# Reading a nanobody interface on a DUF3168 protein

The starting design is a 119-residue nanobody modelled against a DUF3168 domain-containing protein from Hyphomicrobiales.

Target sequence: MIWDILIAKIEAAGLAAAGNDMFINDFPAEVDTGVMLKSPLAGIAIDPNLPGYYTPNLQIIVRHKDPVEGEKLAAKLNHILYVEAPERYEQTAERGAVQINIFRARSLPIRYPRQEGGSIEWSLNYSTSFTIQARS

Starting nanobody, numbered sequentially along the chain: QVQLVESGGGLVQAGGSLRLSCAASGYTFLIAKMGWYRQAPGKERELVAGIRKYTGATYYADSVKGRFTISRDNAKNTVYLQMNSLKPEDTAVYYCAAVTLRTREYDYWGQGTQVTVSS

In silico complex, binder last:
Amino acid sequence: MIWDILIAKIEAAGLAAAGNDMFINDFPAEVDTGVMLKSPLAGIAIDPNLPGYYTPNLQIIVRHKDPVEGEKLAAKLNHILYVEAPERYEQTAERGAVQINIFRARSLPIRYPRQEGGSIEWSLNYSTSFTIQARS
Amino acid sequence: QVQLVESGGGLVQAGGSLRLSCAASGYTFLIAKMGWYRQAPGKERELVAGIRKYTGATYYADSVKGRFTISRDNAKNTVYLQMNSLKPEDTAVYYCAAVTLRTREYDYWGQGTQVTVSS
């Protein structure tokens, strides 16, 4: 999976920090403002004829109490995560080398109604294309 | 679940140096940052140094700045604390701890390693 690459980009841009206001698959109940990277509900298909090649739709949820700041955060995320030309990333201890070919918003951010507790959420939905090599 | 194992503690004279290691194992992808805490007898546990997994950004308590250096070997999932110019006030049990991508809190802790600095 490419979560570590997305997390590093978001942290380097100063938009959120892992384990403080950025999480995977779950927002802690006490977090009013933050970013959640969300795995596709239906999973990511494996094509046995194209091993290591994936084209999932990915989702990021922005949570914020201030609608203006939440929209700004969502727009900044779309900007810094955009990939149209291949980006290469070296193998880590947890995954093989990655090439991200496409990372693009499918729509403008989708704003949901303000929740009890006062937070608003935006859904950021992405078309993606990437390869992950086997670890050496 | 994540397991943390510290090593490298011991007895050292004031002005000396030690290097602590913390090896992480299990589902290490979940680790967002790692840190070192210390607890002297009769005192509260305090954060000494921390390092973010994905950017490598570091934090130090004021009492150790310039003397201690935290670093990470991503290939080994190991974090080091290089402690130089040690003082008797640095005497404590040192704990490795981790924050994961699921909470804001240090939820995983090692068993601790004793550091004793003699004058």

All three binding loops meet the target. In CDR1, T28 hydrogen-bonds to target E94, and A32 rests on target A18. In CDR2, R52 and K53 form salt bridges with target E11 and E94, while Y54 and T55 lie against a target helix. In CDR3, V99 touches target G19, L101 reaches target I7, A18 and I24, and R104 hydrogen-bonds to the backbone of target N20.

The structures are computed, and each effect on binding is a model's judgement of the interface, not a measurement. Every candidate mutates the best nanobody so far, called the parent, and is compared with it.

## 1. T55L

What happens when T55 in CDR2 becomes leucine?

Result: Predicted affinity rises, and this candidate becomes the parent. Threonine touches only target E11, whereas leucine reaches both E11 and A12. The longer, nonpolar side chain probably covers more of the helix, including the hydrocarbon part of the glutamate.

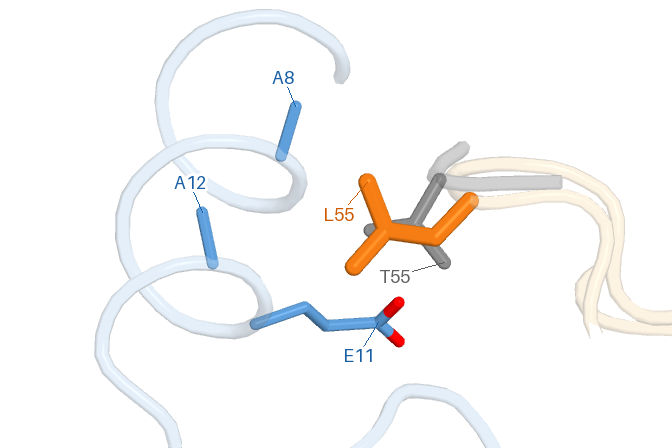
T55L beside target A8, E11 and A12, with the old side chain gray, the new one orange and target residues blue. Only one of the repeated predictions is pictured each time, with dashes for its possible hydrogen bonds; only those that persist from model to model count as bonds in the text.

## 2. Y54R

How does arginine fare in place of the neighbouring Y54?

Result: Predicted affinity falls sharply. In the parent, the tyrosine lies against target D4, I7 and A18; with arginine, the nanobody cannot be placed reliably. A flat ring appears to suit this largely nonpolar patch better than a flexible, charged chain, even with acidic D4 nearby.

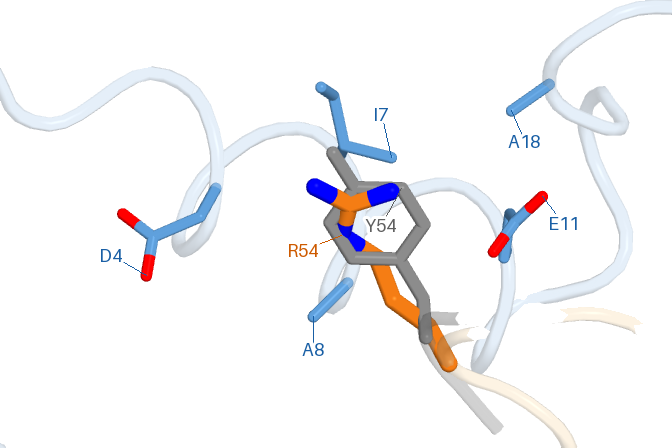
Y54R with target D4, I7, A8, E11 and A18.

## 3. F29L and T100N

What follows from F29L in CDR1 together with T100N in CDR3?

Result: The candidate is predicted to bind much more weakly. The parent's F29 rests against target E94, and T100 only grazes target G19. The candidate's position is too uncertain to read new contacts. Losing the aromatic ring may matter, but either mutation could be responsible.

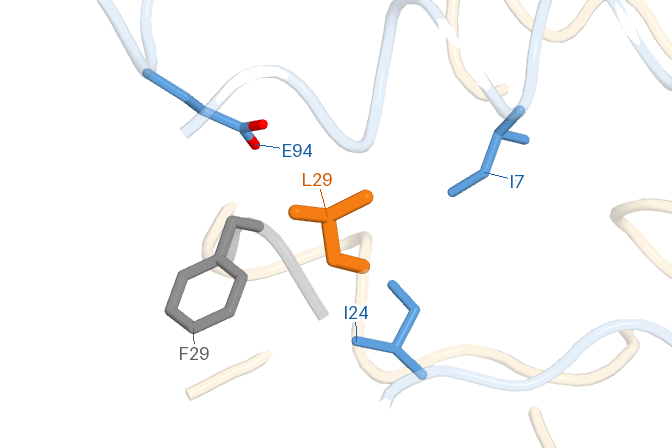
F29L with target I7, I24 and E94.

## 4. K53W and V99I

What is the effect of tryptophan at CDR2 position 53 and isoleucine at CDR3 position 99?

Result: Predicted affinity falls. Isoleucine makes fuller contact with target G19 than valine does. However, tryptophan finds no stable partner where lysine paired with target E94, and the nanobody's F29 loses E94 too. The loss around E94 plausibly outweighs the added packing.

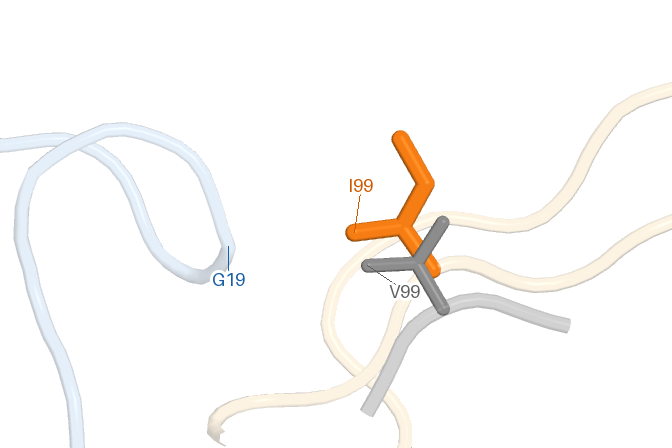
V99I next to target G19.

## 5. R52H

How does the design respond to histidine at CDR2 position 52?

Result: Much weaker binding is predicted. R52 pairs with target E11 and hydrogen-bonds to the backbone of target A18, while the histidine version has no dependable docking position. Histidine is shorter and mostly uncharged, but whether the trouble is lost bonds or an ill-fitting ring is unclear.

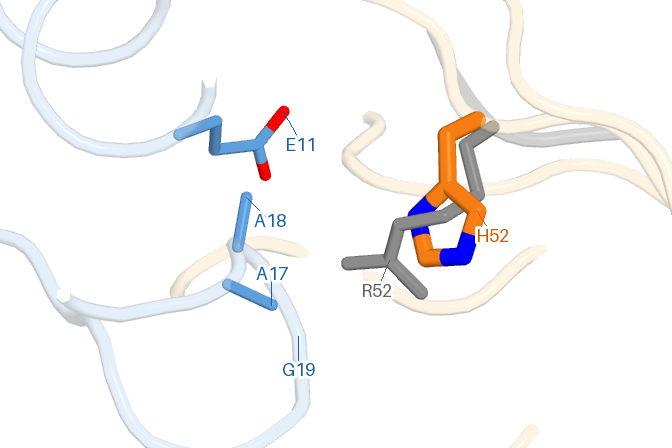
R52H with target E11, A17, A18 and G19.

## 6. T28I and F29N

What if two adjacent CDR1 residues change, through T28I and F29N?

Result: This pair is predicted to bind more weakly. Isoleucine lacks the hydroxyl of T28 and loses the hydrogen bond to target E94, although N29 still touches E94 as phenylalanine did. In CDR3, R104 loses its packing against target N20 and V31, hinting at a wider shift that cannot be assigned to one mutation.

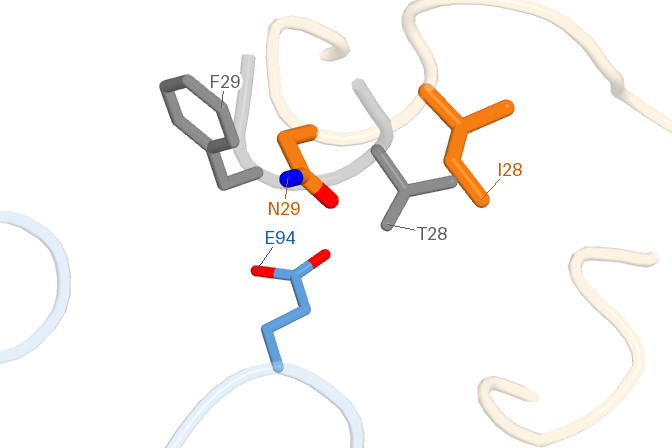
F29N and T28I near target E94.

## 7. T28Q and L101S

How do T28Q in CDR1 and L101S in CDR3 perform together?

Result: Predicted affinity drops steeply, and no trustworthy arrangement emerges. In the parent, T28 hydrogen-bonds to target E94. L101 nestles against target I7, A18 and I24 and forms a backbone-to-backbone hydrogen bond with I24. Small, polar serine seems a poor filler for that hydrophobic site, though T28Q may contribute.

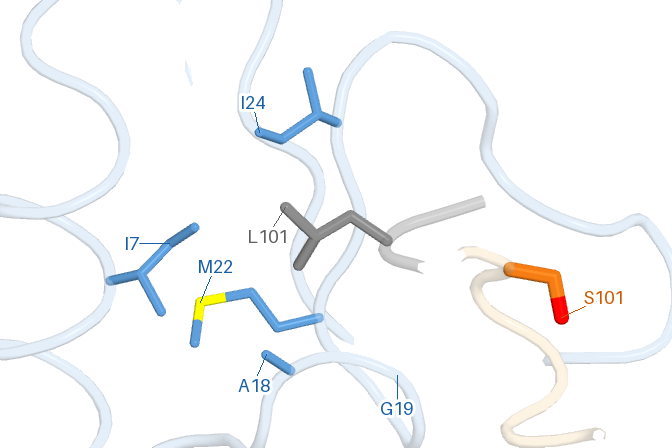
L101S, laid onto the parent's pose, with target I7, A18, G19, M22 and I24.

## 8. V99K and E105R

What comes of placing two basic residues in CDR3, through V99K and E105R?

Result: The candidate is predicted to bind more tightly and becomes the parent. Lysine lies against target G19, which valine only brushed. Arginine lightly touches target E30, where glutamate had no stable contact. Positive charge may suit this acidic neighbourhood, although the credit belongs to the pair.

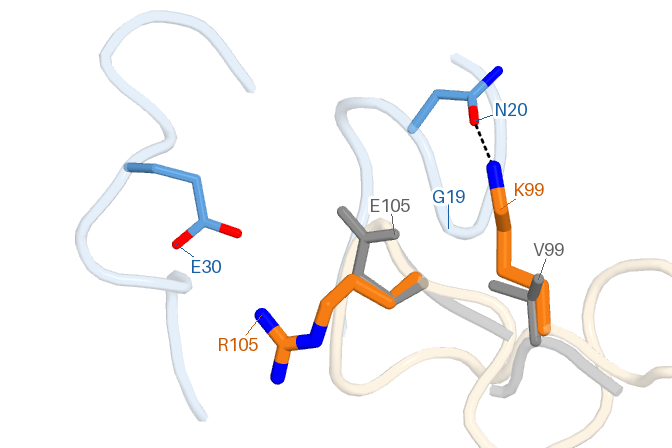
V99K and E105R with target G19, N20 and E30.

## 9. K53N and R102S

What happens with K53N in CDR2 and R102S in CDR3?

Result: There is a large fall in predicted affinity, with no reliable placement. The parent's K53 forms a salt bridge with target E94, and R102 skims target F23 and P28. Both replacements are short and neutral, so lost charge and reach are plausible causes.

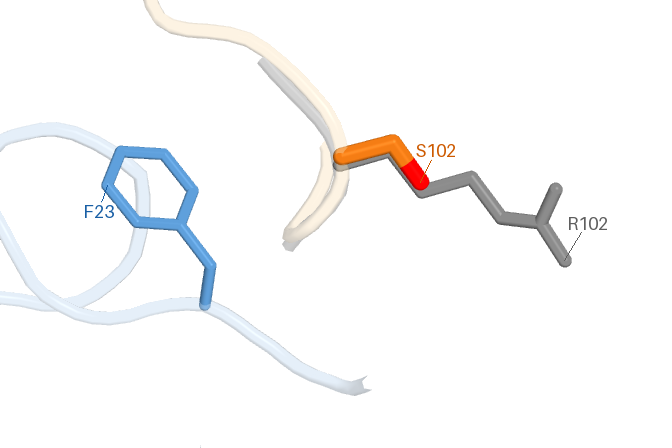
R102S beside target F23.

## 10. R52E

What does reversing the charge at position 52 do?

Result: The nanobody is predicted to bind far more weakly. Arginine's bonds to target E11 and A18 give way to a glutamate sitting close to E11, and Y54 loses contact with target A8. Repulsion between the two acids is the likely explanation.

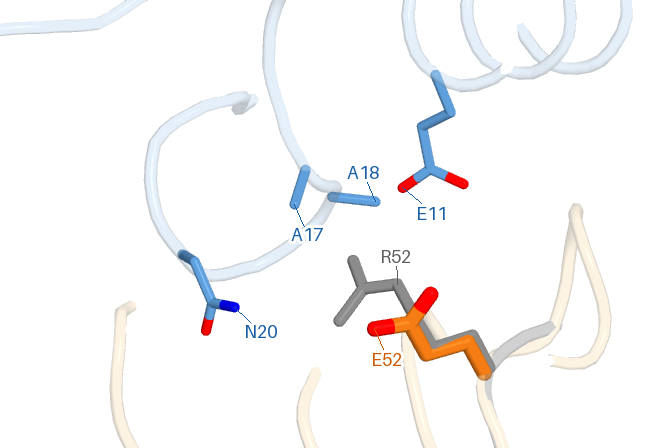
R52E with target E11, A17, A18 and N20.

## 11. L55N and L101G

How does the design fare with L55N in CDR2 and L101G in CDR3?

Result: Predicted affinity falls a long way, and the docking becomes uncertain. L55 covers target E11 and A12 in the parent, and L101 fills the site at target I7, A18 and I24. Polar asparagine and glycine, which has no side chain, presumably weaken both patches, in unknown proportions.

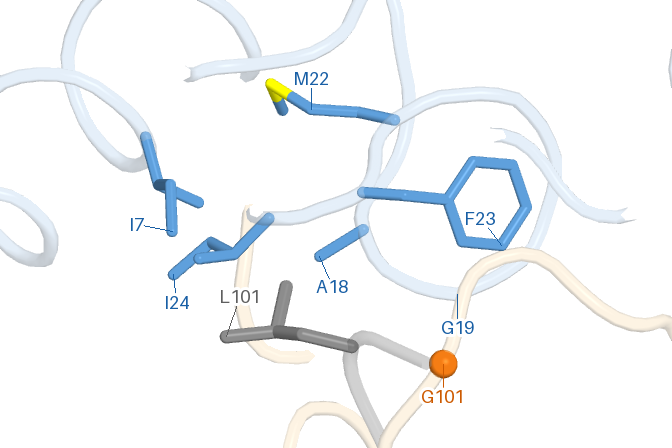
L101G, laid onto the parent's pose, with target I7, A18, G19, M22, F23 and I24.

## 12. F29Y and T103F

What is the outcome of F29Y in CDR1 combined with T103F in CDR3?

Result: Binding is predicted to be much weaker. F29 sits against target W3 and E94, but tyrosine only grazes E94. F103 keeps threonine's faint contacts with target G19 and F23 and loses P28. The added hydroxyl may fit poorly near W3, though these modest changes do not fully explain so large a fall.

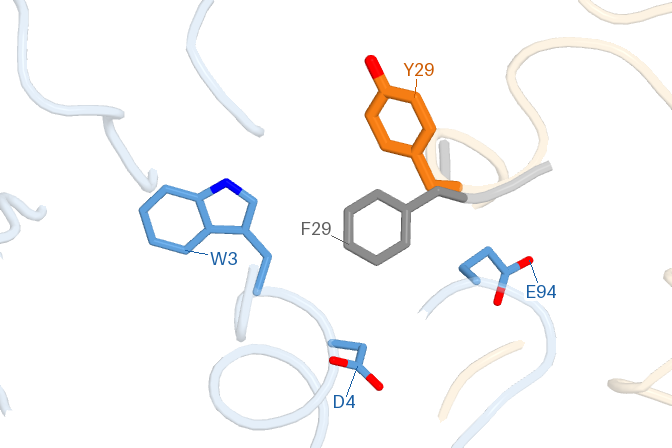
F29Y with target W3, D4 and E94.

## 13. R52P and R104A

What if two arginines are replaced, through R52P in CDR2 and R104A in CDR3?

Result: Predicted affinity falls. Proline keeps neither of R52's bonds to target E11 and A18. Alanine retains target F23 but gives up R104's contacts with N20 and V31. Elsewhere, L55 gains a backbone hydrogen bond with target E11 and R102 pairs with target D26, while T28 loses target E94 and Y54 loses target A8. The gains apparently do not cover the losses.

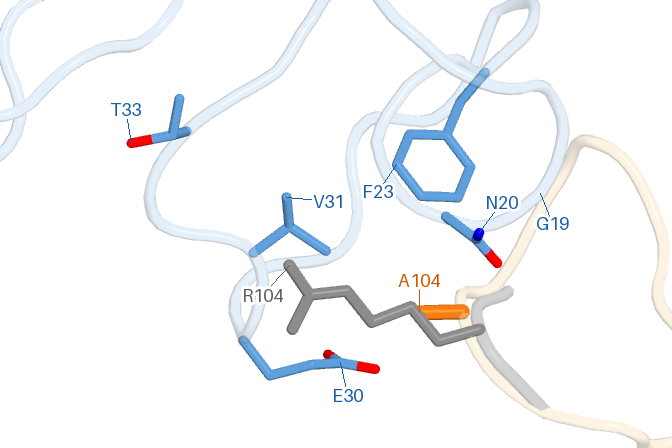
R104A with target G19, N20, F23, E30, V31 and T33.

## 14. R104S

How does serine alone fare at position 104?

Result: Predicted affinity falls sharply. Serine touches target F23 and hydrogen-bonds to E30, but arginine's contacts with N20 and V31 disappear, as does T28's bond to target E94. One new hydrogen bond seems a poor exchange for the surface left uncovered. The contacts do not explain why this costs more than the previous pair.

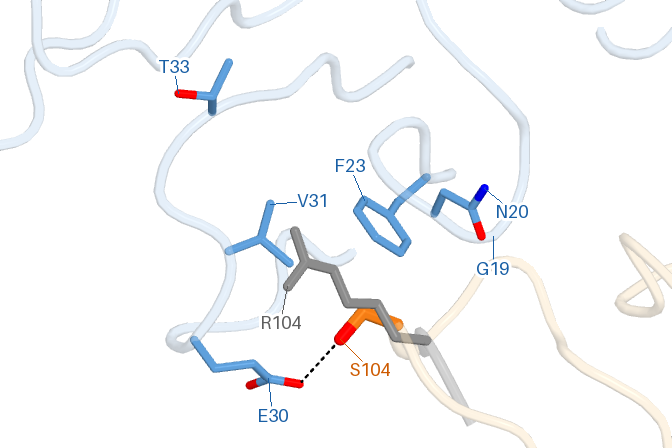
R104S with target G19, N20, F23, E30, V31 and T33.

## 15. K33I and R104P

What follows from K33I in CDR1 together with R104P?

Result: Tighter binding is predicted, and this candidate becomes the parent. Isoleucine lightly touches target A18 and N20, where lysine had no stable contact. Proline gives up arginine's hold on target N20 but lies against F23, P28, E30 and V31. The gain comes despite T28 losing target E94 and K99 losing target G19. Proline may fit this patch well and stiffen CDR3, but its share cannot be separated from that of K33I.

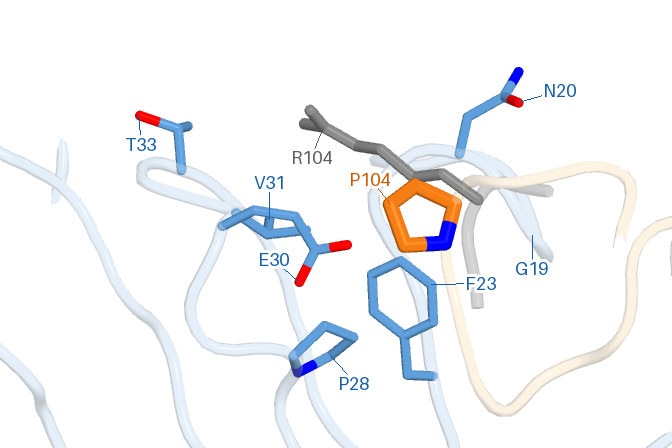
R104P with target G19, N20, F23, P28, E30, V31 and T33.

## 16. R52S and T103S

What do serines at CDR2 position 52 and CDR3 position 103 do?

Result: Predicted affinity is essentially unchanged, so the parent stays. S52 loses the salt bridge with target E11 and finds no other steady contact, while S103 brushes target G19, F23 and P28 as threonine did. The bridge thus seems dispensable in this parent, and the earlier losses at 52 may partly reflect the residues introduced.

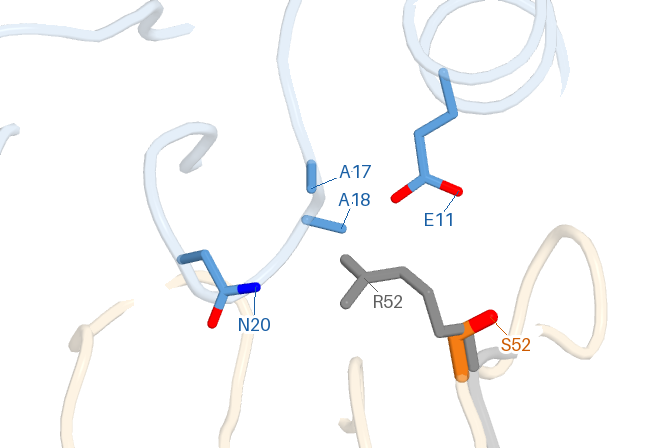
R52S with target E11, A17, A18 and N20.

## 17. L101Y and R102I

How do the adjacent CDR3 mutations L101Y and R102I perform?

Result: The candidate is predicted to bind much more weakly and has no convincing placement. In the parent, L101 fits against target I7, A18 and I24, and R102 pairs with target D26. Tyrosine may be too bulky for that site, and isoleucine cannot form a salt bridge; either could account for the fall.

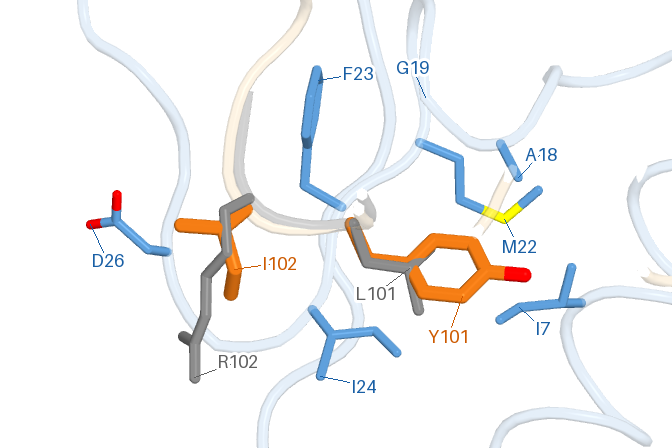
L101Y and R102I with target I7, A18, G19, M22, F23, I24 and D26.

## What this target wants from a binder

The best design is candidate 15, carrying K33I, T55L, V99K, R104P and E105R. Its interface is modelled with confidence, and it is predicted to bind far more tightly than the start.

Final sequence: QVQLVESGGGLVQAGGSLRLSCAASGYTFLIAIMGWYRQAPGKERELVAGIRKYLGATYYADSVKGRFTISRDNAKNTVYLQMNSLKPEDTAVYYCAAKTLRTPRYDYWGQGTQVTVSS

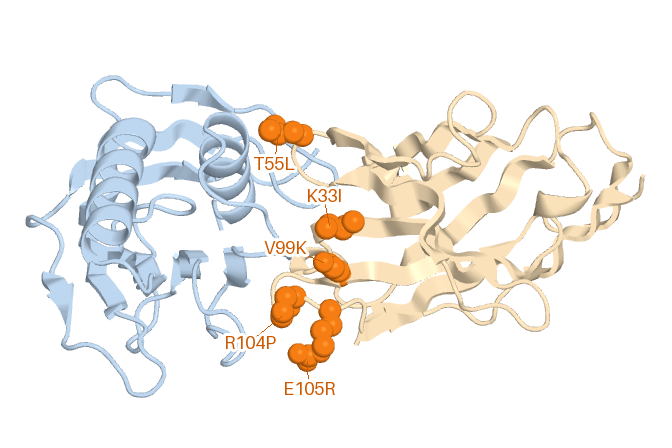
The final complex, with the target pale blue, the nanobody pale orange and side chains that differ from the start as orange spheres.

The predictions favor a largely hydrophobic centre. The nanobody's Y54 ring covers target D4, I7, A8 and A18, L55 covers E11 and A12, and F29 meets W3. L101 fills the site at target I7, A18 and I24, while compact P104 lies on F23, P28, E30 and V31. Only the preferences at 54 and 55 rest on single mutations; F29, L101 and P104 are supported by paired changes.

Around that centre, the predictions favor basic side chains facing the target's acids: K53 with E94, R102 with D26, R105 with E30 and R52 with E11, although the last appears replaceable by serine in the final design. K99 adds a hydrogen bond to target N20.

They disfavor glutamate or histidine at 52, arginine at 54 and serine at 104. Every candidate that replaces F29, K53, L101 or R102 also loses predicted affinity, so those residues are best kept.